User: A tryptophan lies among the strands at this site on the DUF4136 domain-containing protein from Cerasicoccus. How does a 79-residue minibinder meet it?

Target: MLGACTTVPKVQTRYSPSADFSDVKTFAVLPMPTQITGAEPGVMVELAAPAKAAIIADMEAKGYQQAPVETADITVGLHGELLPRTQVINTGYMPQTYSDPWLNSYPYQQQQIVRNYDQGTLALEISRQGKLDWVGWSTQKRAPGATINTDNVIAGIHEILADFPPDEK

Starting binder: RSSKFYSDFLERLKRYREFFRAILDDDDDDEVDKIFSEFLSELSEEVLAAAAGGNDDEEYYIYSLSFLFFRFLQDNFKR

Folding the sequences together gives this model.
């Protein structure tokens, strides 16, 4: 029995049903973003180089070669964001007709638990001649104010690019 | 509001509209426009909700655009 079990957020991909990547030979990585909304200023100072290197390594392992943006068959762009979100969980209430003689004067109201979290999104966008043809992304809920871990971003890049190119049509 | 902000926002909307055309694999502008209008309706609802919550940062709306785009893809398109 293999005991290693890690649940990760599922990667989602979308692409044109008629897209054919079989003639792609070269790629270029677009400039990394200079900041990520919702993250501390300057987070990309440490993330940009490892993220770009991870994209390059994955694409080269697939057999593609780097080329200038102007001549590459495809371009690969990275996008990331942290958006504050609110989850409202209704915990229930006692109706006015429900009574307990010991608590009859106790006010009964619908109870709500407000859970704040950051919705983190990491996305890779693959374009051909400026037209977006393939998008892969991963989302996860994160504690508010959690720092962005470089290793997690790199793992996310590998997981997203594992689905590129899409299987045969 | 800066013209760079609106230019970047409009360019992203254009890219997403063309992606709807690509994913539908359909040159019928009516179908693409229908799907894009549904997306814009969700975007408008999110902008109104953010304004009611006091979030009026213009960059929030640009980043909400990407979040809403990915959620819309997940909800309305199967691989």
């Amino acid at each position: 029995m293999l005991g290693a079990c890690t649940t990760v957020p599922k990667v989602q991909t979308r692409y044109s049903p008629s897209a054919d990547f079989s003639d792609v030979k070269t790629f270029a990585v677009l400039p990394m973003p200079t900041q990520i909304t919702g993250a501390e200023p300057g987070v990309m100072v440490e993330l940009a180089a490892p993220a770009k290197a991870a994209i390059i390594a994955d694409m080269e392992a697939k057999g593609y070669q780097q080329a200038p943006v102007e001549t590459a068959d495809i371009t690969v762009g990275l996008h990331g964001e942290l958006l504050p979100r609110t989850q409202v969980i209704n915990t229930g209430y006692m109706p006015q007709t429900y009574s307990d003689p010991w608590l009859n004067s106790y006010p009964y109201q619908q109870q709500q638990i407000v859970r704040n979290y950051d919705q983190g999104t990491l996305a890779l966008e693959i374009s051909r001649q400026g037209k977006l043809d393939w998008v892969g992304w991963s989302t996860q809920k994160r504690a508010p104010g959690a720092t962005i871990n470089t290793d997690n971003v790199i793992a996310g890049i590998h997981e997203i690019l594992a689905d590129f190119p899409p299987d045969e049509k | 509001r800066s013209s760079k902000f609106y230019s970047d926002f409009l360019e992203r909307l254009k890219r997403y509209r063309e992606f709807f055309r690509a994913i539908l694999d359909d040159d019928d502008d009516d179908e693409v426009d229908k799907i894009f209008s549904e997306f814009l309706s969700e975007l408008s609802e999110e902008v109104l909700a953010a304004a009611a919550g006091g979030n009026d940062d213009e960059e929030y709306y640009i980043y909400s655009l990407s979040f809403l785009f990915f959620r819309f893809l997940q909800d309305n398109f199967k691989r």

Reply: That is the target's W137, touched by F70 and L73 from the binder's helix 3. From helix 1, F19 lies against the target's R14, Y15, L132, D133 and V135. All structures and binding effects here are computed, not measured in a laboratory.

User: What does the first step, I to L at position 23, do?

Reply: Predicted binding is essentially unchanged, so the starting design stays. This helix 1 residue still touches the target's R14 and now reaches Y15, but the similar side chains seem interchangeable.

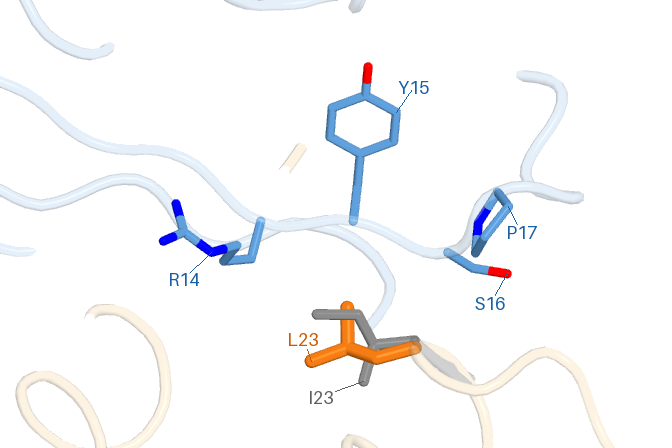
I to L at position 23 near target R14 and Y15, with the old side chain gray, the new one orange and target residues blue. Only one of the repeated predictions is pictured each time, with dashes for its possible hydrogen bonds; some don't hold up in repeat predictions, and the text doesn't count them.

User: What about R to G at position 12, F to Y at 19, S to G at 66 and K to E at 78?

Reply: The variant underperforms in silico, has no reliable pose and is dropped. Glycines can loosen helices, position 66 gives up the hydroxyl that bonds to the target's H79, and tyrosine adds a polar group to F19's contact patch. Any could contribute.

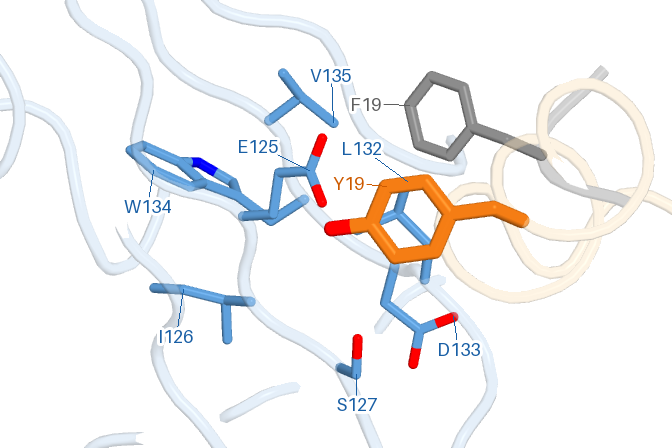
F to Y at position 19, overlaid on the earlier pose, near target L132, D133 and V135.

User: And Y to G at position 63?

Reply: Predicted affinity is higher, making this the best design so far. The helix 3 tyrosine rests against the target's T37, whereas glycine only grazes T37, E81 and L83. The binder's E46 also loses its salt bridge to target R85. Lost contacts don't explain a gain, though the ring may hinder a close fit.

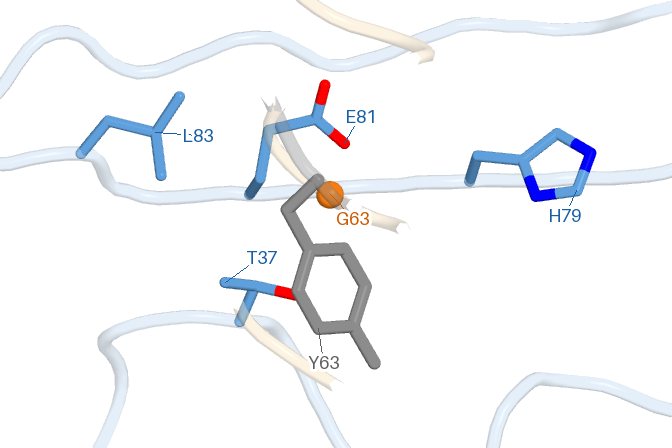
Y to G at position 63 near target T37, E81 and L83.

User: Next, I to L at position 23, Y to S at 60, F to L at 70 and R to Q at 79?

Reply: These come out ahead in the prediction, and all are kept. In helix 3, S60 gives up the tyrosine's contact with target L83, while L70 keeps target W137 but leaves A123 and V135. The binder's Q79 and Q74 now engage target Q12, and its F69 meets L132. Smaller side chains may let the helix settle differently, but no substitution can be credited alone.

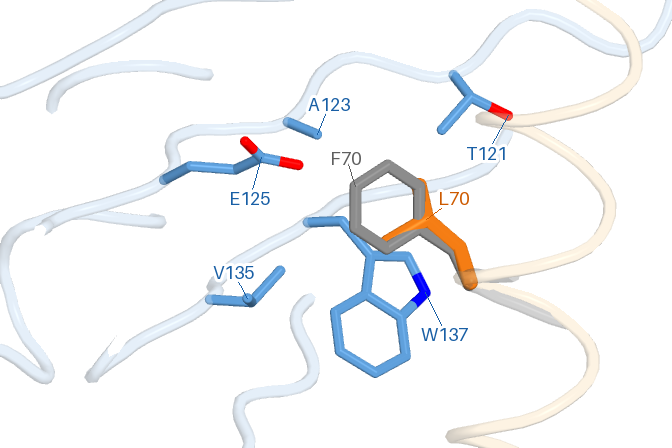
F to L at position 70 near target A123, V135 and W137.

User: How about N to R at position 55 with K to P at 78?

Reply: The pair ranks better and is carried forward. Both sit in loops: R55 gains a light touch on the target's T37, L83 and P84, and P78 skims R14 much as lysine does. The binder's Q79 moves from target Q12 to R14. Proline might steady the tail, though these faint contacts settle little.

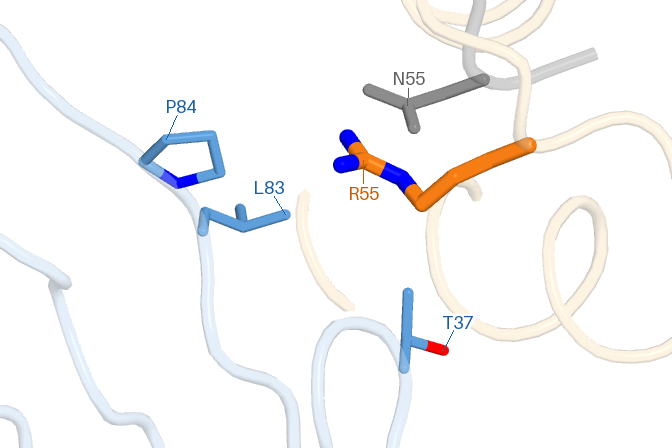
N to R at position 55 near target T37, L83 and P84.

User: What happens with L to E at position 70?

Reply: Predicted affinity is far lower, so leucine stays. Glutamate still touches the target's W137, but brings a negative charge near its E125. Repulsion and the cost of burying a carboxylate are the likely reasons.

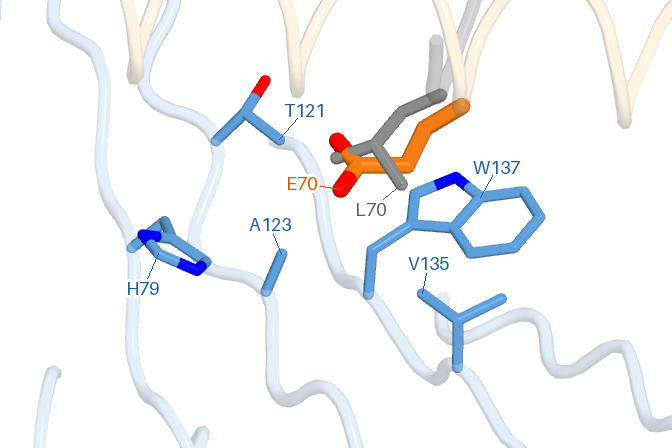
L to E at position 70 near target V135 and W137.

User: And L to D at position 73?

Reply: This ranks far worse and is discarded. Leucine in helix 3 lies against the target's R14 and W137, while aspartate holds no lasting contact. The pose shifts, and the binder's F67 and F69 leave target E81 and L132. Even beside an arginine, this position appears to need nonpolar bulk.

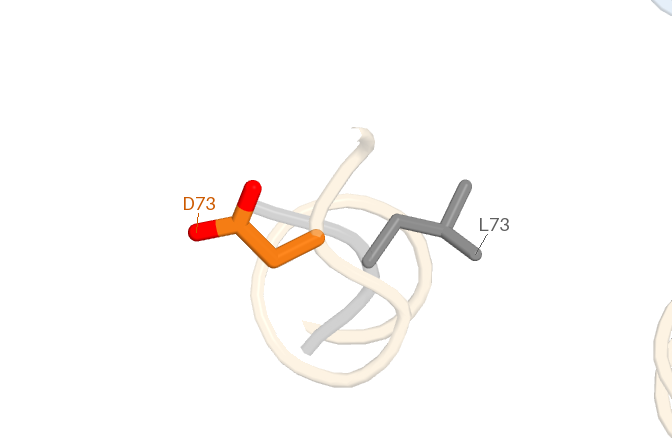
L to D at position 73, with the old binder overlaid on the new pose.

User: What of R to F at position 15 with Q to L at 79?

Reply: Predicted binding is sharply reduced, with no dependable pose, and neither is kept. In the best design so far, the binder's R15 pairs with target E125 and its Q79 lies against R14. Both become hydrophobic beside charged partners, but their effects can't be separated.

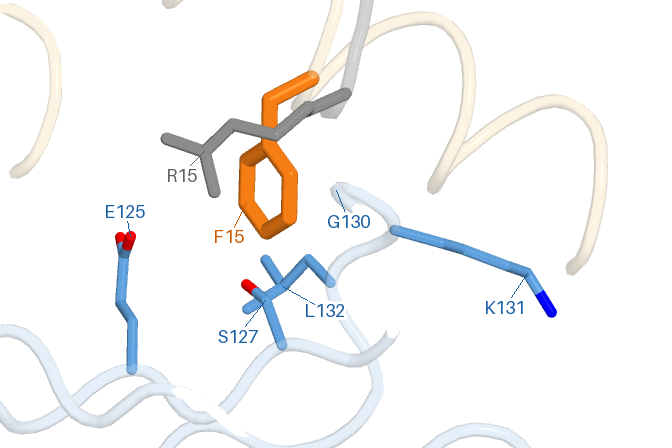
R to F at position 15, overlaid on the earlier pose, near target E125, G130 and L132.

User: Then S to F at position 66?

Reply: It outperforms in silico and becomes the best design so far. Serine touches only the target's H79, whereas the ring extends from helix 3 across H79, A123, E125 and V135, probably covering surface that serine leaves open. The binder also gains hydrogen bonds from R15 to the target's G130 backbone and from D57 to Q35.

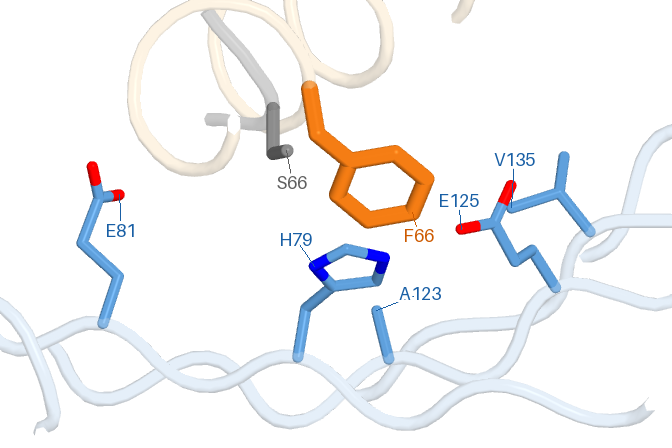
S to F at position 66 near target H79, A123, E125 and V135.

User: How do R to K at position 12, R to Q at 15, D to R at 57 and F to M at 66 fare?

Reply: They come out behind in the prediction and are set aside. The binder's K12 preserves a salt bridge to target E125, and Q15 keeps the bond to G130 but leaves L132. R57 loses the bond to target Q35, and M66 no longer reaches A123 or V135. Thinner nonpolar coverage is one plausible cause.

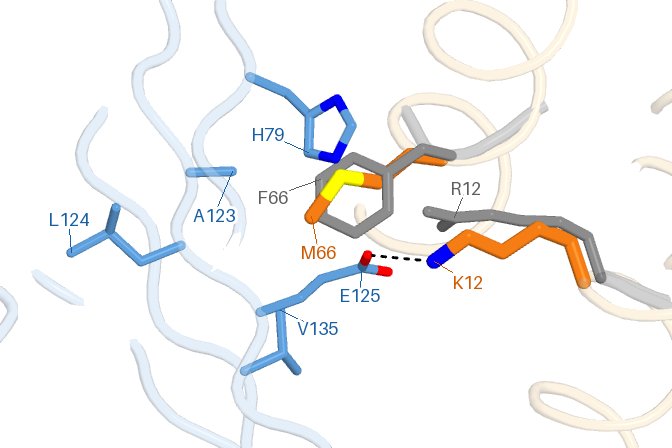
F to M at position 66 and R to K at 12 near target H79, A123, E125 and V135.

User: What about A to S at position 22?

Reply: It ranks about level, and alanine stays. Either small side chain in helix 1 rests against the target's S16, so the hydroxyl seems to add little.

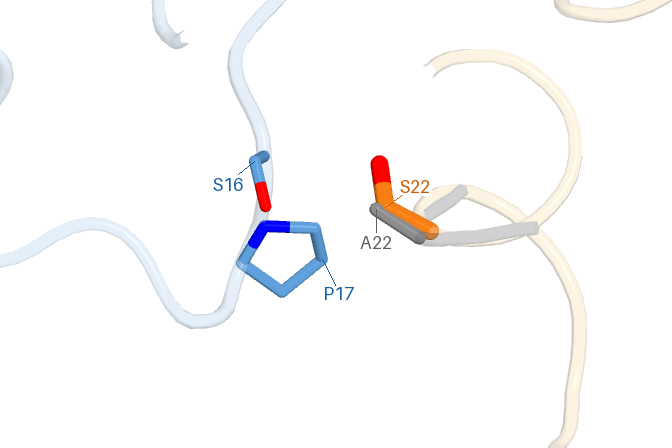
A to S at position 22 near target S16 and P17.

User: And L to E at position 23 with F to I at 77?

Reply: The variant underperforms badly in silico, lacks a trustworthy pose and is dropped. The binder's L23 only brushes target Y15 and P17, and F77 bonds to R14 through its backbone, which isoleucine could also do. These contacts don't explain the drop; the side chains may help hold the binder's own shape.

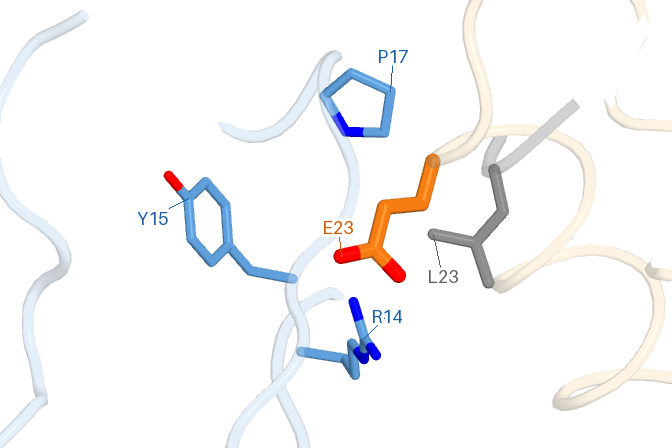
L to E at position 23 near target R14, Y15 and P17.

User: What does R to V at position 15 do?

Reply: There is no real change in predicted binding, so arginine remains. Valine loses the hydrogen bond to the target's G130 backbone but still touches L132. Arginine therefore looks dispensable, and the earlier result with phenylalanine may reflect ring size or the accompanying substitution at 79.

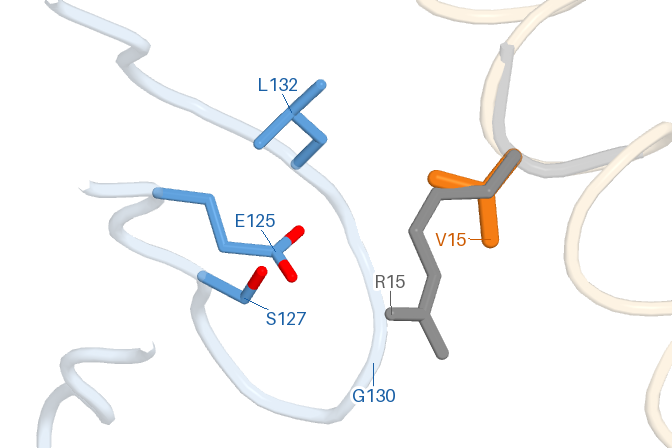
R to V at position 15 near target G130 and L132.

User: How about S to A at position 44 with L to A at 65?

Reply: Predicted binding is improved, and both are kept. Neither position, in helices 2 and 3 respectively, has a stable target contact before or after, and the binder's R71 loses a salt bridge to target E81. The contacts offer no explanation, though alanine favors helices and might help the fold.

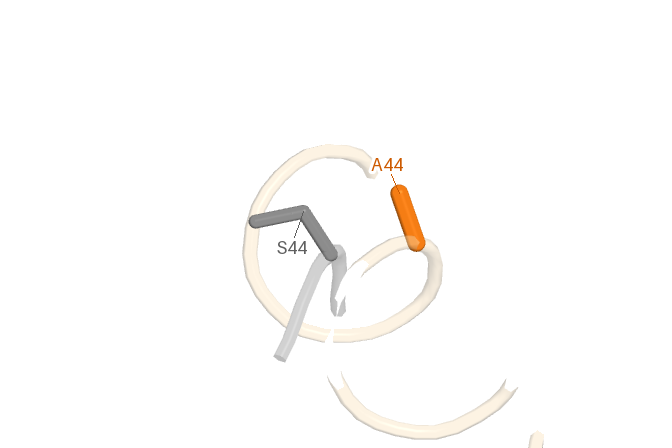
S to A at position 44, with no target residue close enough to draw.

User: Next, R to E at position 12 with L to F at 70?

Reply: The pair falls far behind in the prediction and is discarded. The binder's salt bridge from position 12 to target E125 becomes a meeting of like charges. F70 adds target A123 to its contacts with V135 and W137. Charge reversal is a natural suspect, but the ring could also crowd the binder's F66.

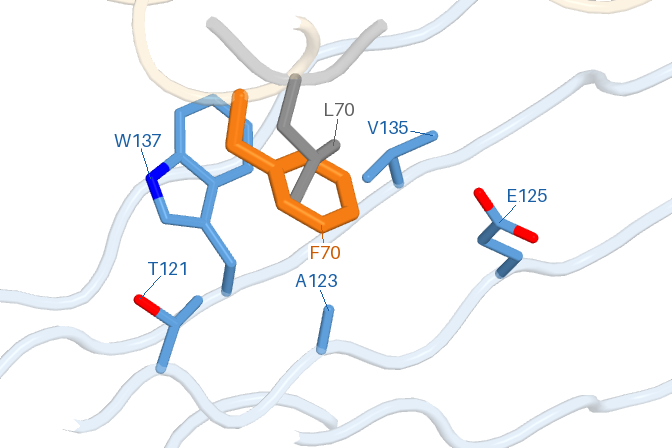
L to F at position 70 near target A123, V135 and W137.

User: And R to K at position 12, E to A at 59, F to W at 66 and L to Q at 70?

Reply: Predicted affinity is much lower, so none is kept. The binder's K12 retains the bridge to target E125, but A59 loses glutamate's hydrogen bonds to the target's T34 and Q35. W66 trades target E125 for W137, and Q70 bonds to W137 while leaving V135. The lost loop bonds and a polar group on the hydrophobic patch may both cost.

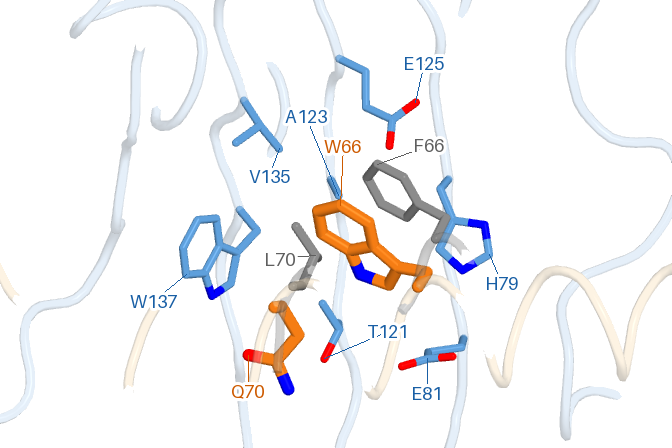
F to W at position 66 and L to Q at 70 near target H79, V135 and W137.

User: What about F to L at position 66, F to E at 67, Q to M at 74 and Q to D at 79?

Reply: This set ranks worse and is not adopted. The binder's L66 loses target E125 and V135. F67 lies across target H79, G80, E81 and T121, whereas E67 pairs with R85 but sits near the like-charged E81. M74 swaps a hydrogen bond to target Q12 for contact with W137, and D79 swaps bonds to T13 for a bridge to R14. The new salt bridges apparently don't repay the losses.

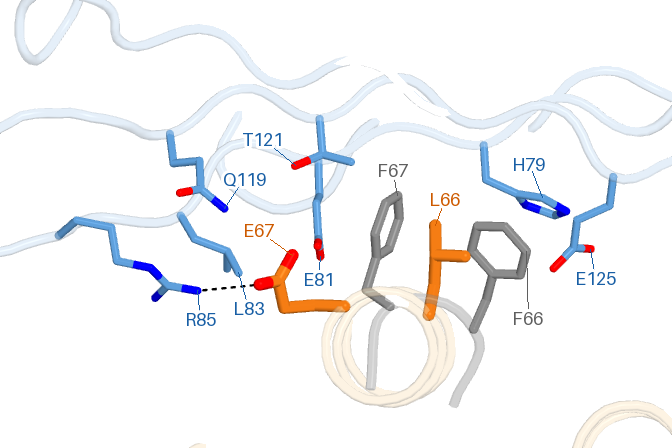
F to E at position 67 and F to L at 66 near target H79, E81 and R85.

User: And A to S at position 22 on this background?

Reply: Predicted binding is again about the same, and alanine stays. Serine now adds a hydrogen bond to the target's S16, perhaps merely replacing one to water.

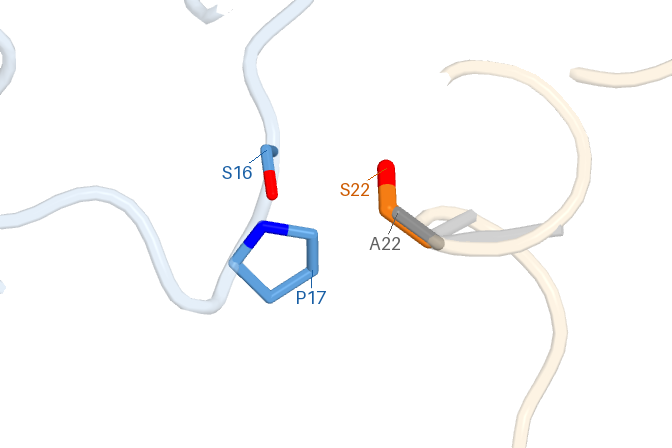
A to S at position 22 beside target S16 and P17.

User: Which design is best overall, and what does this target want?

Reply: The best is the one reached with alanine at positions 44 and 65. It ranks far better than the start and has a confidently predicted interface.

Final binder: RSSKFYSDFLERLKRYREFFRALLDDDDDDEVDKIFSEFLSELAEEVLAAAAGGRDDEESYIGSAFFLFLRFLQDNFPQ

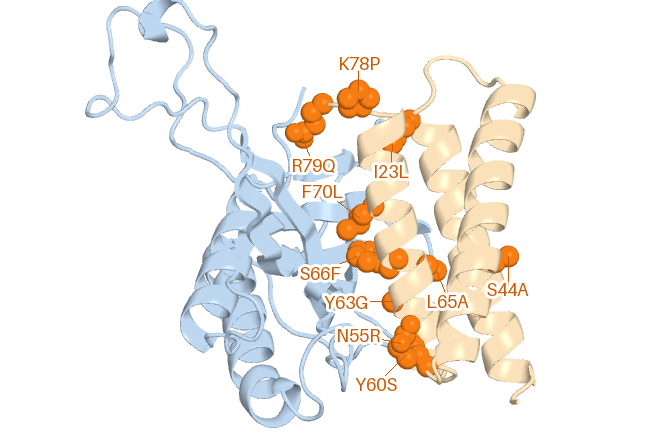
The whole final complex, target pale blue and binder pale orange, with side chains that differ from the start as orange spheres.

The predictions favor nonpolar side chains across the target's strands: phenylalanine at binder position 66 over H79, A123 and V135, and leucines at 70 and 73 against W137. Single substitutions support those choices. The binder's F19, F67 and F69 extend this surface, though none is tested alone.

Around it, the favored design places a positive charge at 12 beside target E125, glutamate at 59 against the T34 and Q35 loop, and glutamines at 74 and 79 bonding to Q12 and T13. Evidence for these comes only from grouped substitutions. Glycine is preferred to tyrosine at 63, while 15 and 22 tolerate some change.

Above all, the predictions argue against acidic side chains at binder positions 70 and 73, and less firmly at 12 and 67, where they approach the target's own glutamates.